The target was YhjD from Bacillaceae: MRYLNEDELRLASRFLFLSMAITVIKQDLELIEQEKIFKIKEPYLRLLQKMQHVATIERRHLRKQMTDQHLQVITYEKTDSFTSFLFICKGKEEKRNYFNPAIRKKVEIIIHELMQTVAAPSRV

The starting binder was a nanobody, numbered sequentially along its chain: QLQLVESGGGLVQAGGSMRLSCAASGSISGYWMGWHRQAPGKQRELVAAILDDTTDYDDSVKGRFTISRDNTKNTVYLQMNSLKVEDTAVYYCARYDWDTGSFDYWGQGTQVTVSS

Predicted complex (target, then binder):
Amino acid sequence: MRYLNEDELRLASRFLFLSMAITVIKQDLELIEQEKIFKIKEPYLRLLQKMQHVATIERRHLRKQMTDQHLQVITYEKTDSFTSFLFICKGKEEKRNYFNPAIRKKVEIIIHELMQTVAAPSRV
Amino acid sequence: QLQLVESGGGLVQAGGSMRLSCAASGSISGYWMGWHRQAPGKQRELVAAILDDTTDYDDSVKGRFTISRDNTKNTVYLQMNSLKVEDTAVYYCARYDWDTGSFDYWGQGTQVTVSS
């Protein structure tokens, strides 16, 4: 059953996949900090830290918007090929089942967006 | 209504190669396309999937199978090398629909039989 309107779905979906991107960035920061195979790692660490900062600010804004709209998303079930999420809005529940490689692609797109955002040198 | 038609199946000796094709009646650009297989008495399982230049493979076929696509022909391919008897199955092409959360458009399937 589909209860979320287009704006609610977009908001909850952005929060969901951005949260996953933040988790990925955090894990990558820990791994790169500990790795010895990099000759020079400070530019990569700085890049990831800026991405984490920007993404965390956006997630805070999204979380407030979701709270204001009584909107929530949680992981429901995970299998080898699919992950189900429960979208909750004003007490009504909507389950969406996503193909795991498609989820990964959504997260990759967000990471690319964050890279572009923090790499841009200009201000207006 | 999207229609998918698989072809290229048949009988092949173990260790051999075979290429499957999936012709789509409409655009497949921007959609995850998958090859699935169902062996007798088993559940249908995803074998490989592709979106543009991004691919995903089941561990049982990684390194042996290659999925590819030609968006100008609306066709998806599965190149199967080093075939094993356990690869014997009906192979199905399908398109993933993000809005429904499932592979909703399926072909009729093509039989692949690997003999020892």
């Amino acid at each position: 059953m589909r209860y979320l309107n287009e704006d609610e779905l977009r908001l909850a979906s952005r929060f969901l996949f951005l949260s996953m991107a933040i988790t990925v960035i955090k894990q990558d920061l820990e791994l790169i900090e500990q790795e010895k195979i990099f000759k020079i790692k400070e530019p990569y660490l700085r890049l990831l830290q800026k991405m984490q900062h920007v993404a965390t600010i956006e997630r805070r804004h999204l979380r407030k918007q979701m709270t204001d709209q009584h909107l929530q998303v949680i992981t429901y079930e995970k299998t080898d090929s699919f992950t189900s999420f429960l979208f909750i809005c004003k007490g009504k529940e909507e389950k969406r089942n996503y193909f795991n490689p498609a989820i990964r692609k959504k997260v990759e797109i967000i990471i690319h967006e964050l890279m572009q955002t923090v790499a841009a040198p200009s201000r207006v | 209504q999207l229609q998918l038609v698989e072809s290229g199946g048949g009988l092949v000796q173990a260790g051999g190669s075979m290429r499957l094709s999936c012709a789509a009646s409409g655009s497949i650009s921007g959609y995850w396309m998958g090859w699935h297989r169902q062996a007798p008495g088993k559940q249908r399982e995803l074998v490989a999937a592709i979106l543009d230049d991004t691919t995903d493979y089941d561990d049982s076929v990684k390194g042996r199978f290659t999925i590819s696509r030609d968006n100008t022909k609306n066709t998806v391919y599965l190149q199967m090398n080093s075939l094993k008897v356990e690869d014997t199955a009906v192979y199905y092409c399908a398109r993933y629909d993000w809005d429904t959360g499932s592979f909703d458009y399926w072909g009729q399937g093509t039989q692949v039989t690997v003999s020892s």

All structures and binding effects described here were predicted by computation, and none was measured.

The predicted outcome of Ala49→Leu/Thr100→Arg/Phe103→Leu was a large loss of binding relative to the starting design, which remained the reference (the best design so far). Ala49 in CDR2 and Phe103 in CDR3 had both rested against target Phe99, with Phe103 also meeting target Phe82, while Thr100 in CDR3 had grazed target Arg2. The variant could not be placed reliably, so a disturbed fit around these rings was only a possible cause.

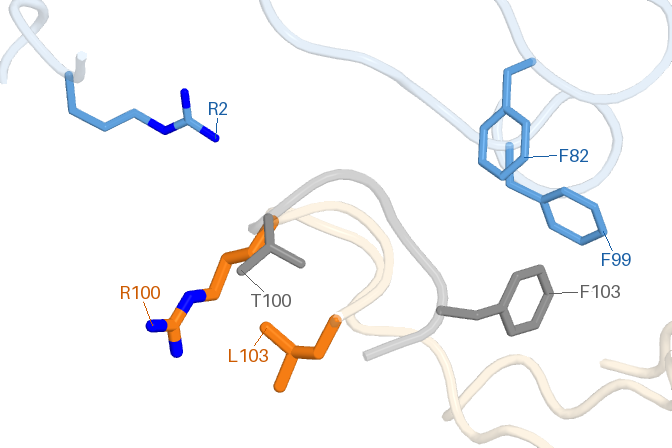
Thr100→Arg and Phe103→Leu overlaid on the reference pose, with old side chains gray, new ones orange, and target Arg2, Phe82 and Phe99 blue. Dashes in these pictures mark polar contacts in a single prediction; the text counts only contacts that most of the models share.

The Ala49→Pro/Thr54→Ala/Phe103→Leu variant was predicted to be a far worse binder than the reference. Alanine could not keep the hydrogen bond from Thr54 in CDR2 to target Lys105, and the other replacements again altered two neighbours of target Phe99. Proline may also have strained the backbone, but no dependable complex emerged to show this.

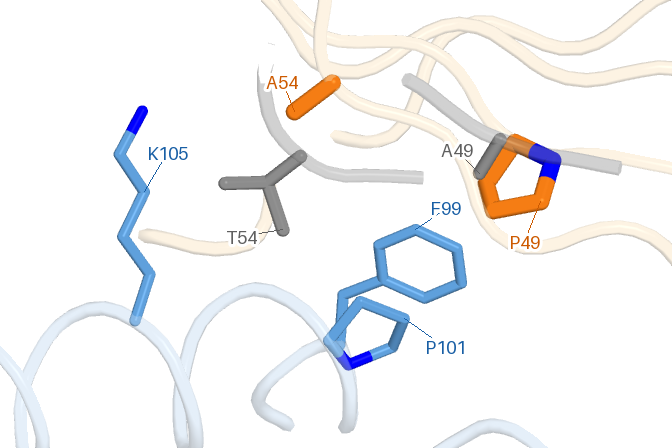
Ala49→Pro and Thr54→Ala with target Phe99, Pro101 and Lys105.

In the model, Tyr96→Trp/Trp98→Phe/Gly101→Leu, all in CDR3, greatly destabilized the complex. Tyr96 had lain against target Phe82, Tyr98 and Phe99 and hydrogen-bonded to the target backbone at Asn97 and Phe99. Trp98 had covered target Phe17, Tyr98, Ala102 and Lys106, and the Gly101 backbone had bonded to target Asn97. Resizing all three plausibly spoiled a close fit along the target strand, although the new geometry was uncertain.

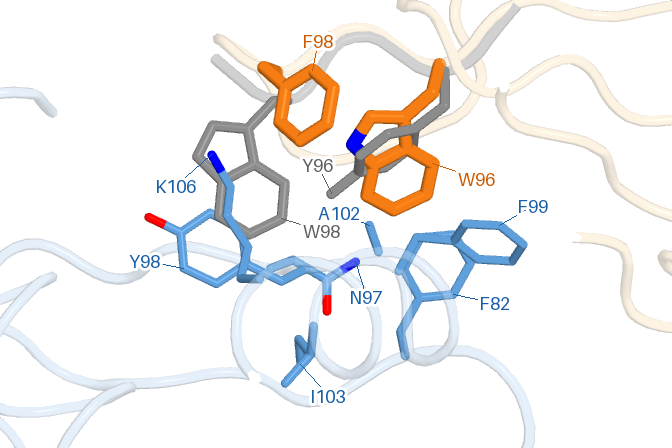
Trp98→Phe and Tyr96→Trp overlaid on the reference pose, with target Phe82, Tyr98, Phe99 and Lys106.

With Leu51→Val/Thr54→Leu/Phe103→Leu present, the binder's hold was expected to loosen sharply. Leu51 in CDR2 had only brushed target Lys105, but Thr54 had offered that lysine a hydroxyl, and Phe103 had offered target Phe82 and Phe99 an aromatic face. Leucine supplied neither feature. Without a credible pose, the loss could not be assigned to one replacement.

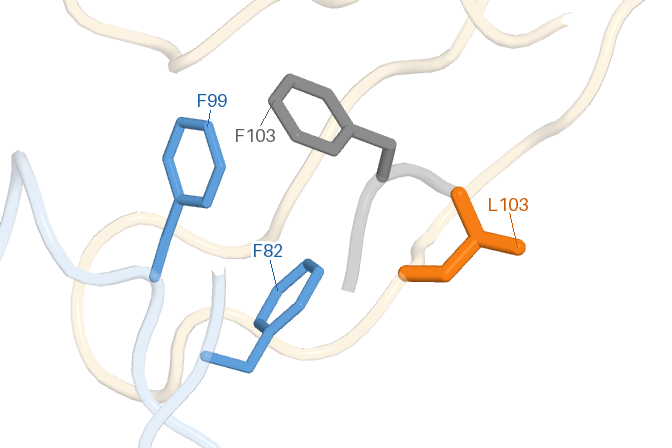
Phe103→Leu with target Phe82 and Phe99.

For the Leu51→Tyr/Trp98→Asp variant, computed binding was stronger than that of the reference. Tyr51 lay against target Lys105, which leucine had scarcely reached. Asp98 gave up the broad packing of tryptophan for a salt bridge to target Lys106. An aromatic ring and a carboxylate both seemed suited to this lysine-bearing helix, though their contributions were not separated. The variant became the reference.

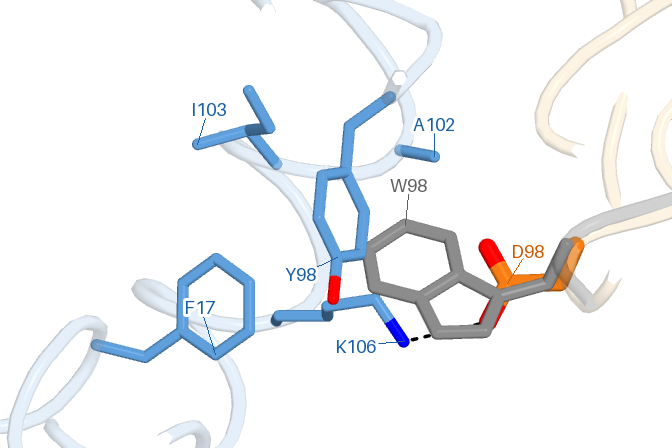
Trp98→Asp with target Phe17, Tyr98, Ala102 and Lys106.

Thr54→Arg/Asp56→Tyr/Asp99→Glu pushed predicted binding steeply downward. In the reference, Thr54 had bonded to target Lys105, while Asp56 in CDR2 had touched target Pro101 and formed a salt bridge with target Arg104. Asp99 in CDR3 had made a backbone hydrogen bond to target Arg2. The variant surrendered the hydroxyl and the salt bridge, and its placement was too uncertain to reveal any compensation.

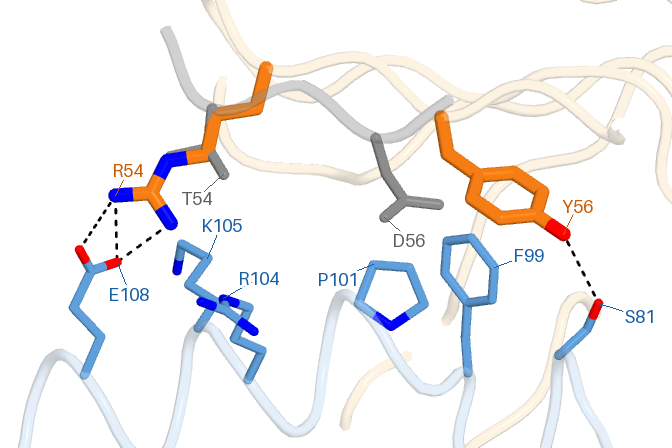
Asp56→Tyr and Thr54→Arg with target Ser81, Arg104, Lys105 and Glu108.

The computed outcome of Tyr51→Asp/Thr54→Gly/Asp56→Tyr was a large loss of binding. These replacements removed the ring and hydroxyl that had met target Lys105, along with the charge paired with target Arg104. CDR2 may thus have lost its purchase on the helix, but no trustworthy arrangement was found.

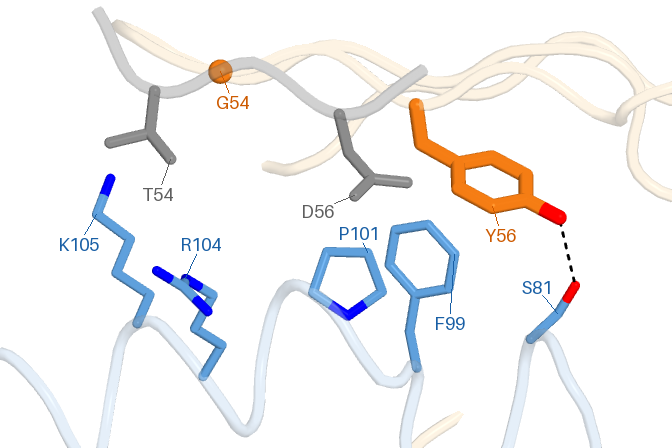
Asp56→Tyr and Thr54→Gly with target Pro101, Arg104 and Lys105.

Toward this target, the Asp56→Tyr/Ser102→Glu variant was modelled as a much poorer binder than the reference. Tyrosine could not preserve the salt bridge to target Arg104, and glutamate put a charge where Ser102 in CDR3 had skimmed target Phe82. Either might have been costly in this setting, and the unresolved pose left the question open.

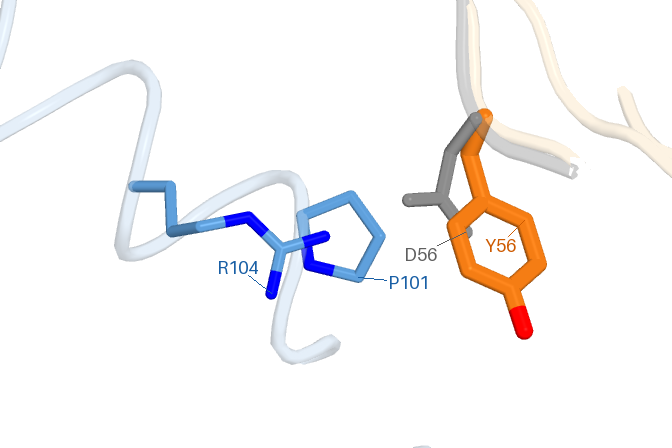
Asp56→Tyr overlaid on the reference pose, with target Pro101 and Arg104.

Trp32→Tyr/Asp99→Trp/Phe103→Leu was predicted to destabilize the complex severely. Trp32 in CDR1 had spanned target Phe99, Pro101 and Ala102, so shrinking it together with Phe103 probably thinned the nonpolar cover around target Phe99. Tryptophan also added bulk where Asp99 had made its backbone bond to target Arg2. The new contacts could not be established.

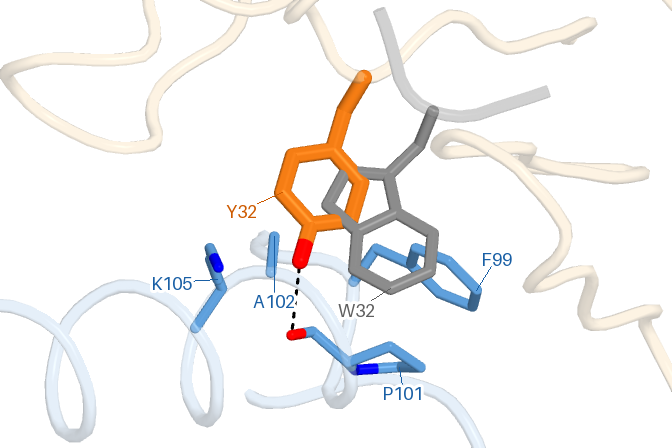
Trp32→Tyr with target Phe99, Pro101, Ala102 and Lys105.

Once Tyr51→Gln/Gly101→His was present, the modelled hold loosened greatly. Glutamine lacked the ring that had leaned on target Lys105, and histidine added a side chain where glycine had come close enough for a backbone bond to target Asn97. Lost packing and crowding were both plausible, though the variant had no well-defined position.

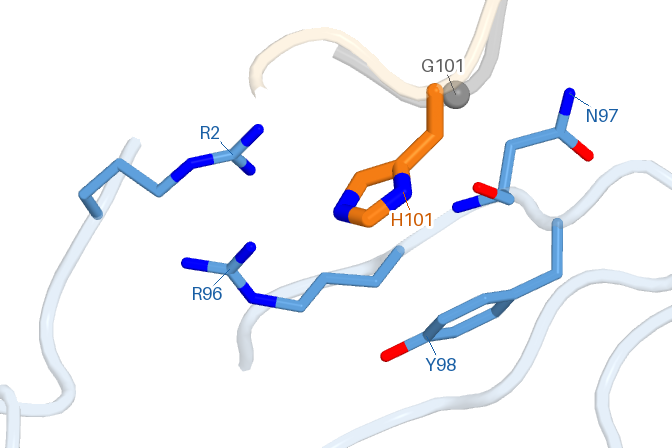
Gly101→His overlaid on the reference pose, with target Arg2, Arg96, Asn97 and Tyr98.

For Thr54→Arg/Asp56→Tyr/Thr100→Arg, predicted binding was stronger than that of the reference. The binder shifted: Arg54 formed a salt bridge with target Glu108, Tyr56 hydrogen-bonded to target Ser81 and lay against it and target Phe99, and Arg100 made a backbone hydrogen bond to target Arg96. The Gly30 backbone gained a bond to target Lys105, framework Leu46 reached target Phe82, and Tyr96 left that ring for target Ala102. The links from Asp98 to target Lys106 and from Gly101 to target Asn97 were lost.

The same two CDR2 replacements had fared badly alongside Asp99→Glu, as had Thr100→Arg in other company, so their value apparently depended on the combination. All three were carried forward.

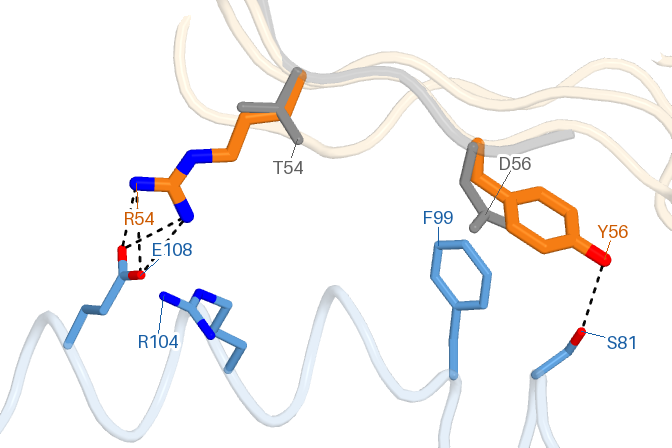
Asp56→Tyr and Thr54→Arg, with the earlier binder overlaid on the new pose, beside target Ser81, Phe99, Arg104 and Glu108.

Ser29→Thr/Ser102→Glu/Asp104→Ala pushed computed binding upward. Glu102 formed a salt bridge with target Arg2, where serine had made no lasting contact. Positions 29 in CDR1 and 104 in CDR3 had no steady partner before or after, making the bridge the likeliest explanation, though it was not isolated. Glu102 had earlier belonged to a losing variant, and the shifted pose may have suited it better. This design became the reference.

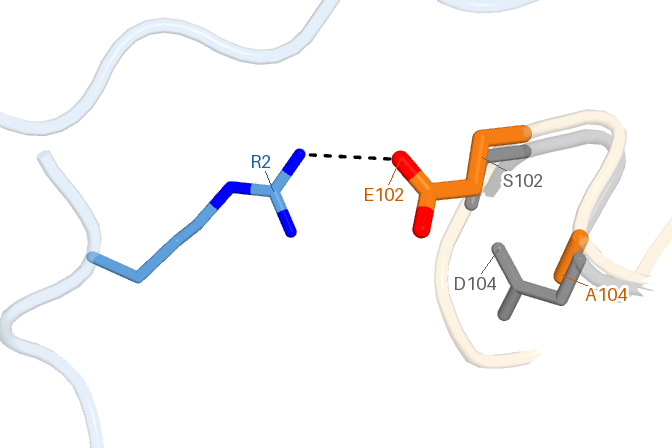
Ser102→Glu and Asp104→Ala with target Arg2.

The predicted outcome of Tyr56→Asn/Asp99→Arg/Gly101→Val was a heavy loss of binding. Asp99 by now paired with target Lys106, which arginine would tend to repel. Asparagine removed the ring lying against target Ser81 and Phe99, and valine added branching near target Asn97 and Tyr98. No reliable structure distinguished among these possible costs.

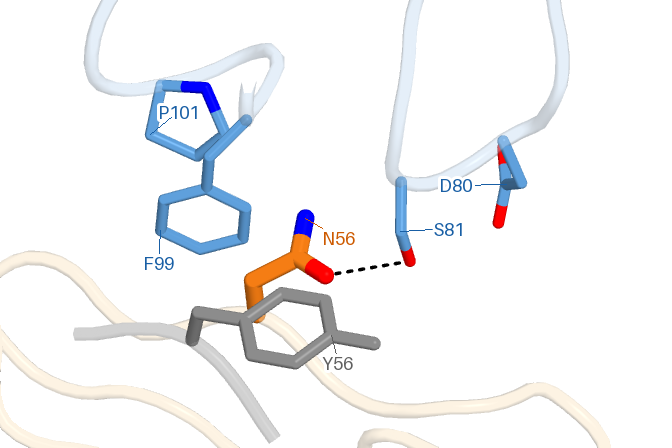
Tyr56→Asn with target Asp80, Ser81, Phe99 and Pro101.

The Tyr31→His/Tyr51→Asp/Tyr96→Val variant was computed to be a worse binder than the reference. Position 31 in CDR1 stayed at the fringe of target Lys105, and Asp51 exchanged packing for a salt bridge to that lysine. Val96 lost the hydrogen bond to the backbone of target Phe99 and hardly reached it or target Ala102. Binder Asp98 and Asp99 also lost their bridges to target Lys105 and Lys106, respectively. Arg100 gained contacts with target Glu6 and Leu9 but approached the like charge of target Arg96. The new pairings apparently did not repay these losses.

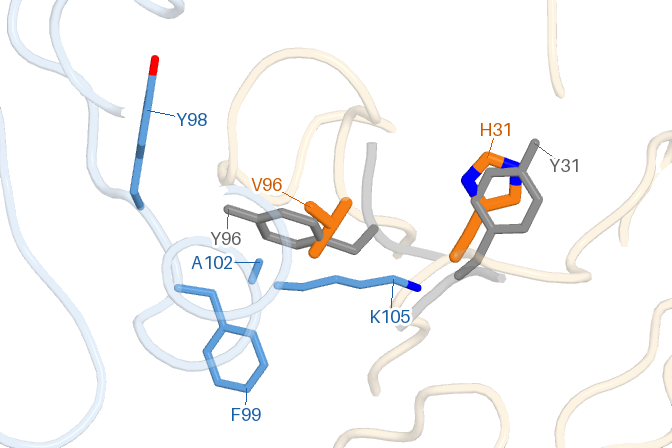
Tyr96→Val and Tyr31→His with target Tyr98, Phe99, Ala102 and Lys105.

Gly101→Leu/Glu102→Gln destabilized the modelled complex. Leucine settled against target Phe17 and Tyr98, but neutral Gln102 lost the bridge to target Arg2. Also lost were the links from Tyr96 to target Phe99's backbone, Asp99 to target Lys106, and Arg100 to target Arg96. The added packing may have come at the price of displacing CDR3.

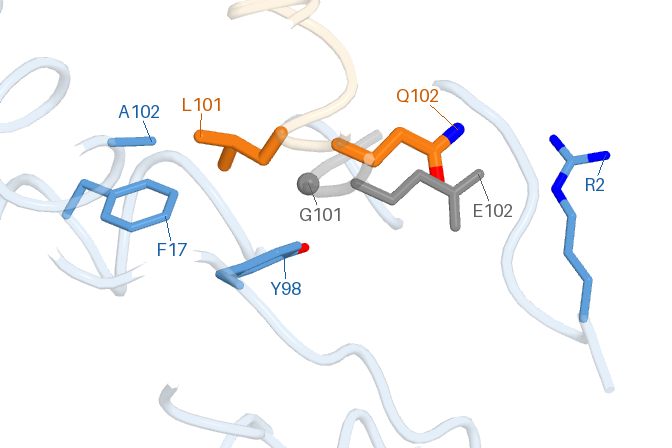
Gly101→Leu and Glu102→Gln with target Arg2, Phe17, Tyr98 and Ala102.

With Trp32→Phe/Phe103→Trp present, the predicted hold stayed about the same. Phe32 retained the contacts with target Phe99, Pro101 and Ala102 and added target Lys105, whereas Trp103 only grazed target Phe99 and Leu46 lost target Phe82. Asp99 gained a backbone hydrogen bond to target Tyr98, and Arg100 reached target Glu6 and Leu9. Gains and losses seemed to cancel, and the reference was kept.

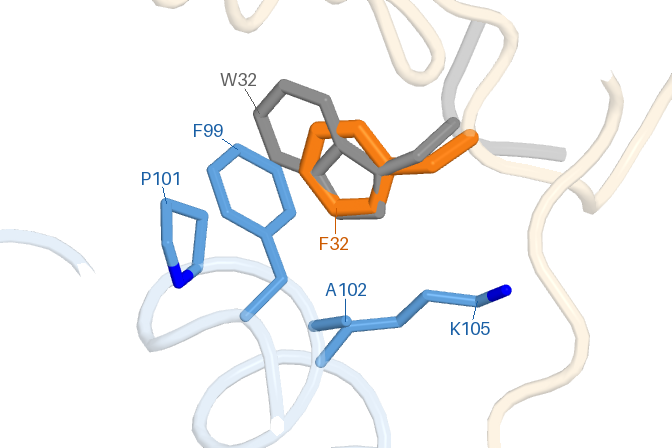
Trp32→Phe with target Phe99, Pro101, Ala102 and Lys105.

For Tyr31→Glu/Arg54→Thr/Tyr56→Gln, expected binding was far weaker than that of the reference. Tyr31 had been marginal, but Arg54 had paired with target Glu108 and Tyr56 had engaged target Ser81 and Phe99. Removing both CDR2 side chains probably undermined the shifted pose, and no convincing alternative appeared.

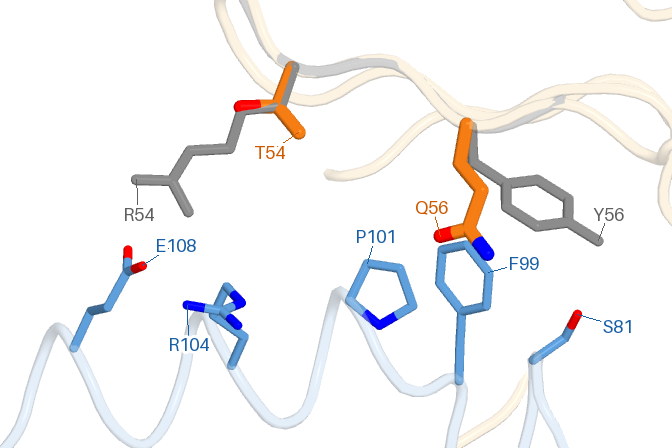
Tyr56→Gln and Arg54→Thr overlaid on the reference pose, with target Ser81, Phe99 and Glu108.

Tyr51→Asp/Arg54→Ser/Asp99→Glu pushed predicted binding far downward. Asp51, Ser54 and the unchanged binder Asp53 all converged on target Lys105, while Gly30 and Asp98 let go of it. The bridge to target Glu108 disappeared, and Glu99, despite keeping its charge, no longer paired with target Lys106. Gathering partners around one lysine appeared a poor exchange for separate charge pairs along the helix.

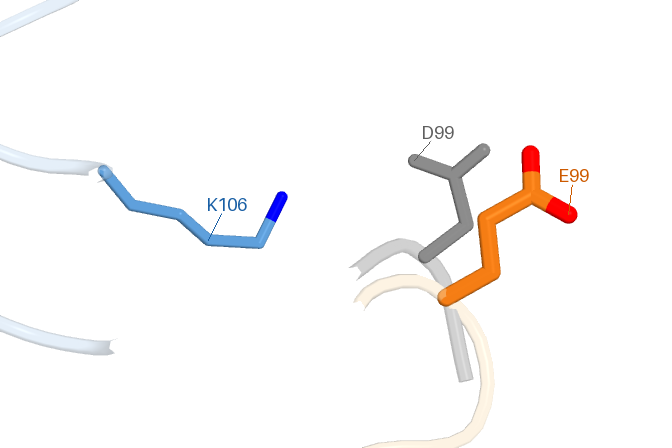
Asp99→Glu with target Lys106.

The best design overall carried Ser29→Thr/Leu51→Tyr/Thr54→Arg/Asp56→Tyr/Trp98→Asp/Thr100→Arg/Ser102→Glu/Asp104→Ala. It was predicted to bind far better than the start, with moderate confidence in its interface.

Its sequence was: QLQLVESGGGLVQAGGSMRLSCAASGSITGYWMGWHRQAPGKQRELVAAIYDDRTYYDDSVKGRFTISRDNTKNTVYLQMNSLKVEDTAVYYCARYDDDRGEFAYWGQGTQVTVSS

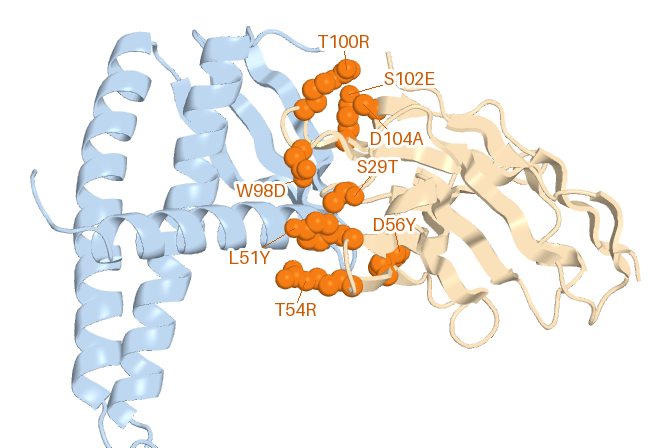
The final complex, with the target pale blue, the binder pale orange, and side chains that differ from the start as orange spheres.

The predictions favored a largely aromatic enclosure for target Phe99, built from binder Trp32, Leu46, Ala49, Tyr56, Tyr96 and Phe103, with both tyrosines also making hydrogen bonds. Around it they favored distributed charge pairs: Arg54 with target Glu108, Asp98 with target Lys105, Asp99 with target Lys106, and Glu102 with target Arg2. A ring at binder position 51 and backbone bonds from Gly30 and Arg100 completed the interface.

A paired exchange of aromatics at binder positions 32 and 103 was tolerated. The predictions disfavored every variant with leucine at 103, a side chain at 101, or a replacement of Ala49, Tyr51, Tyr96 or Asp99. Because replacements always came in groups, and some lost in one setting but won in another, these preferences applied most securely to combinations of side chains in a given pose.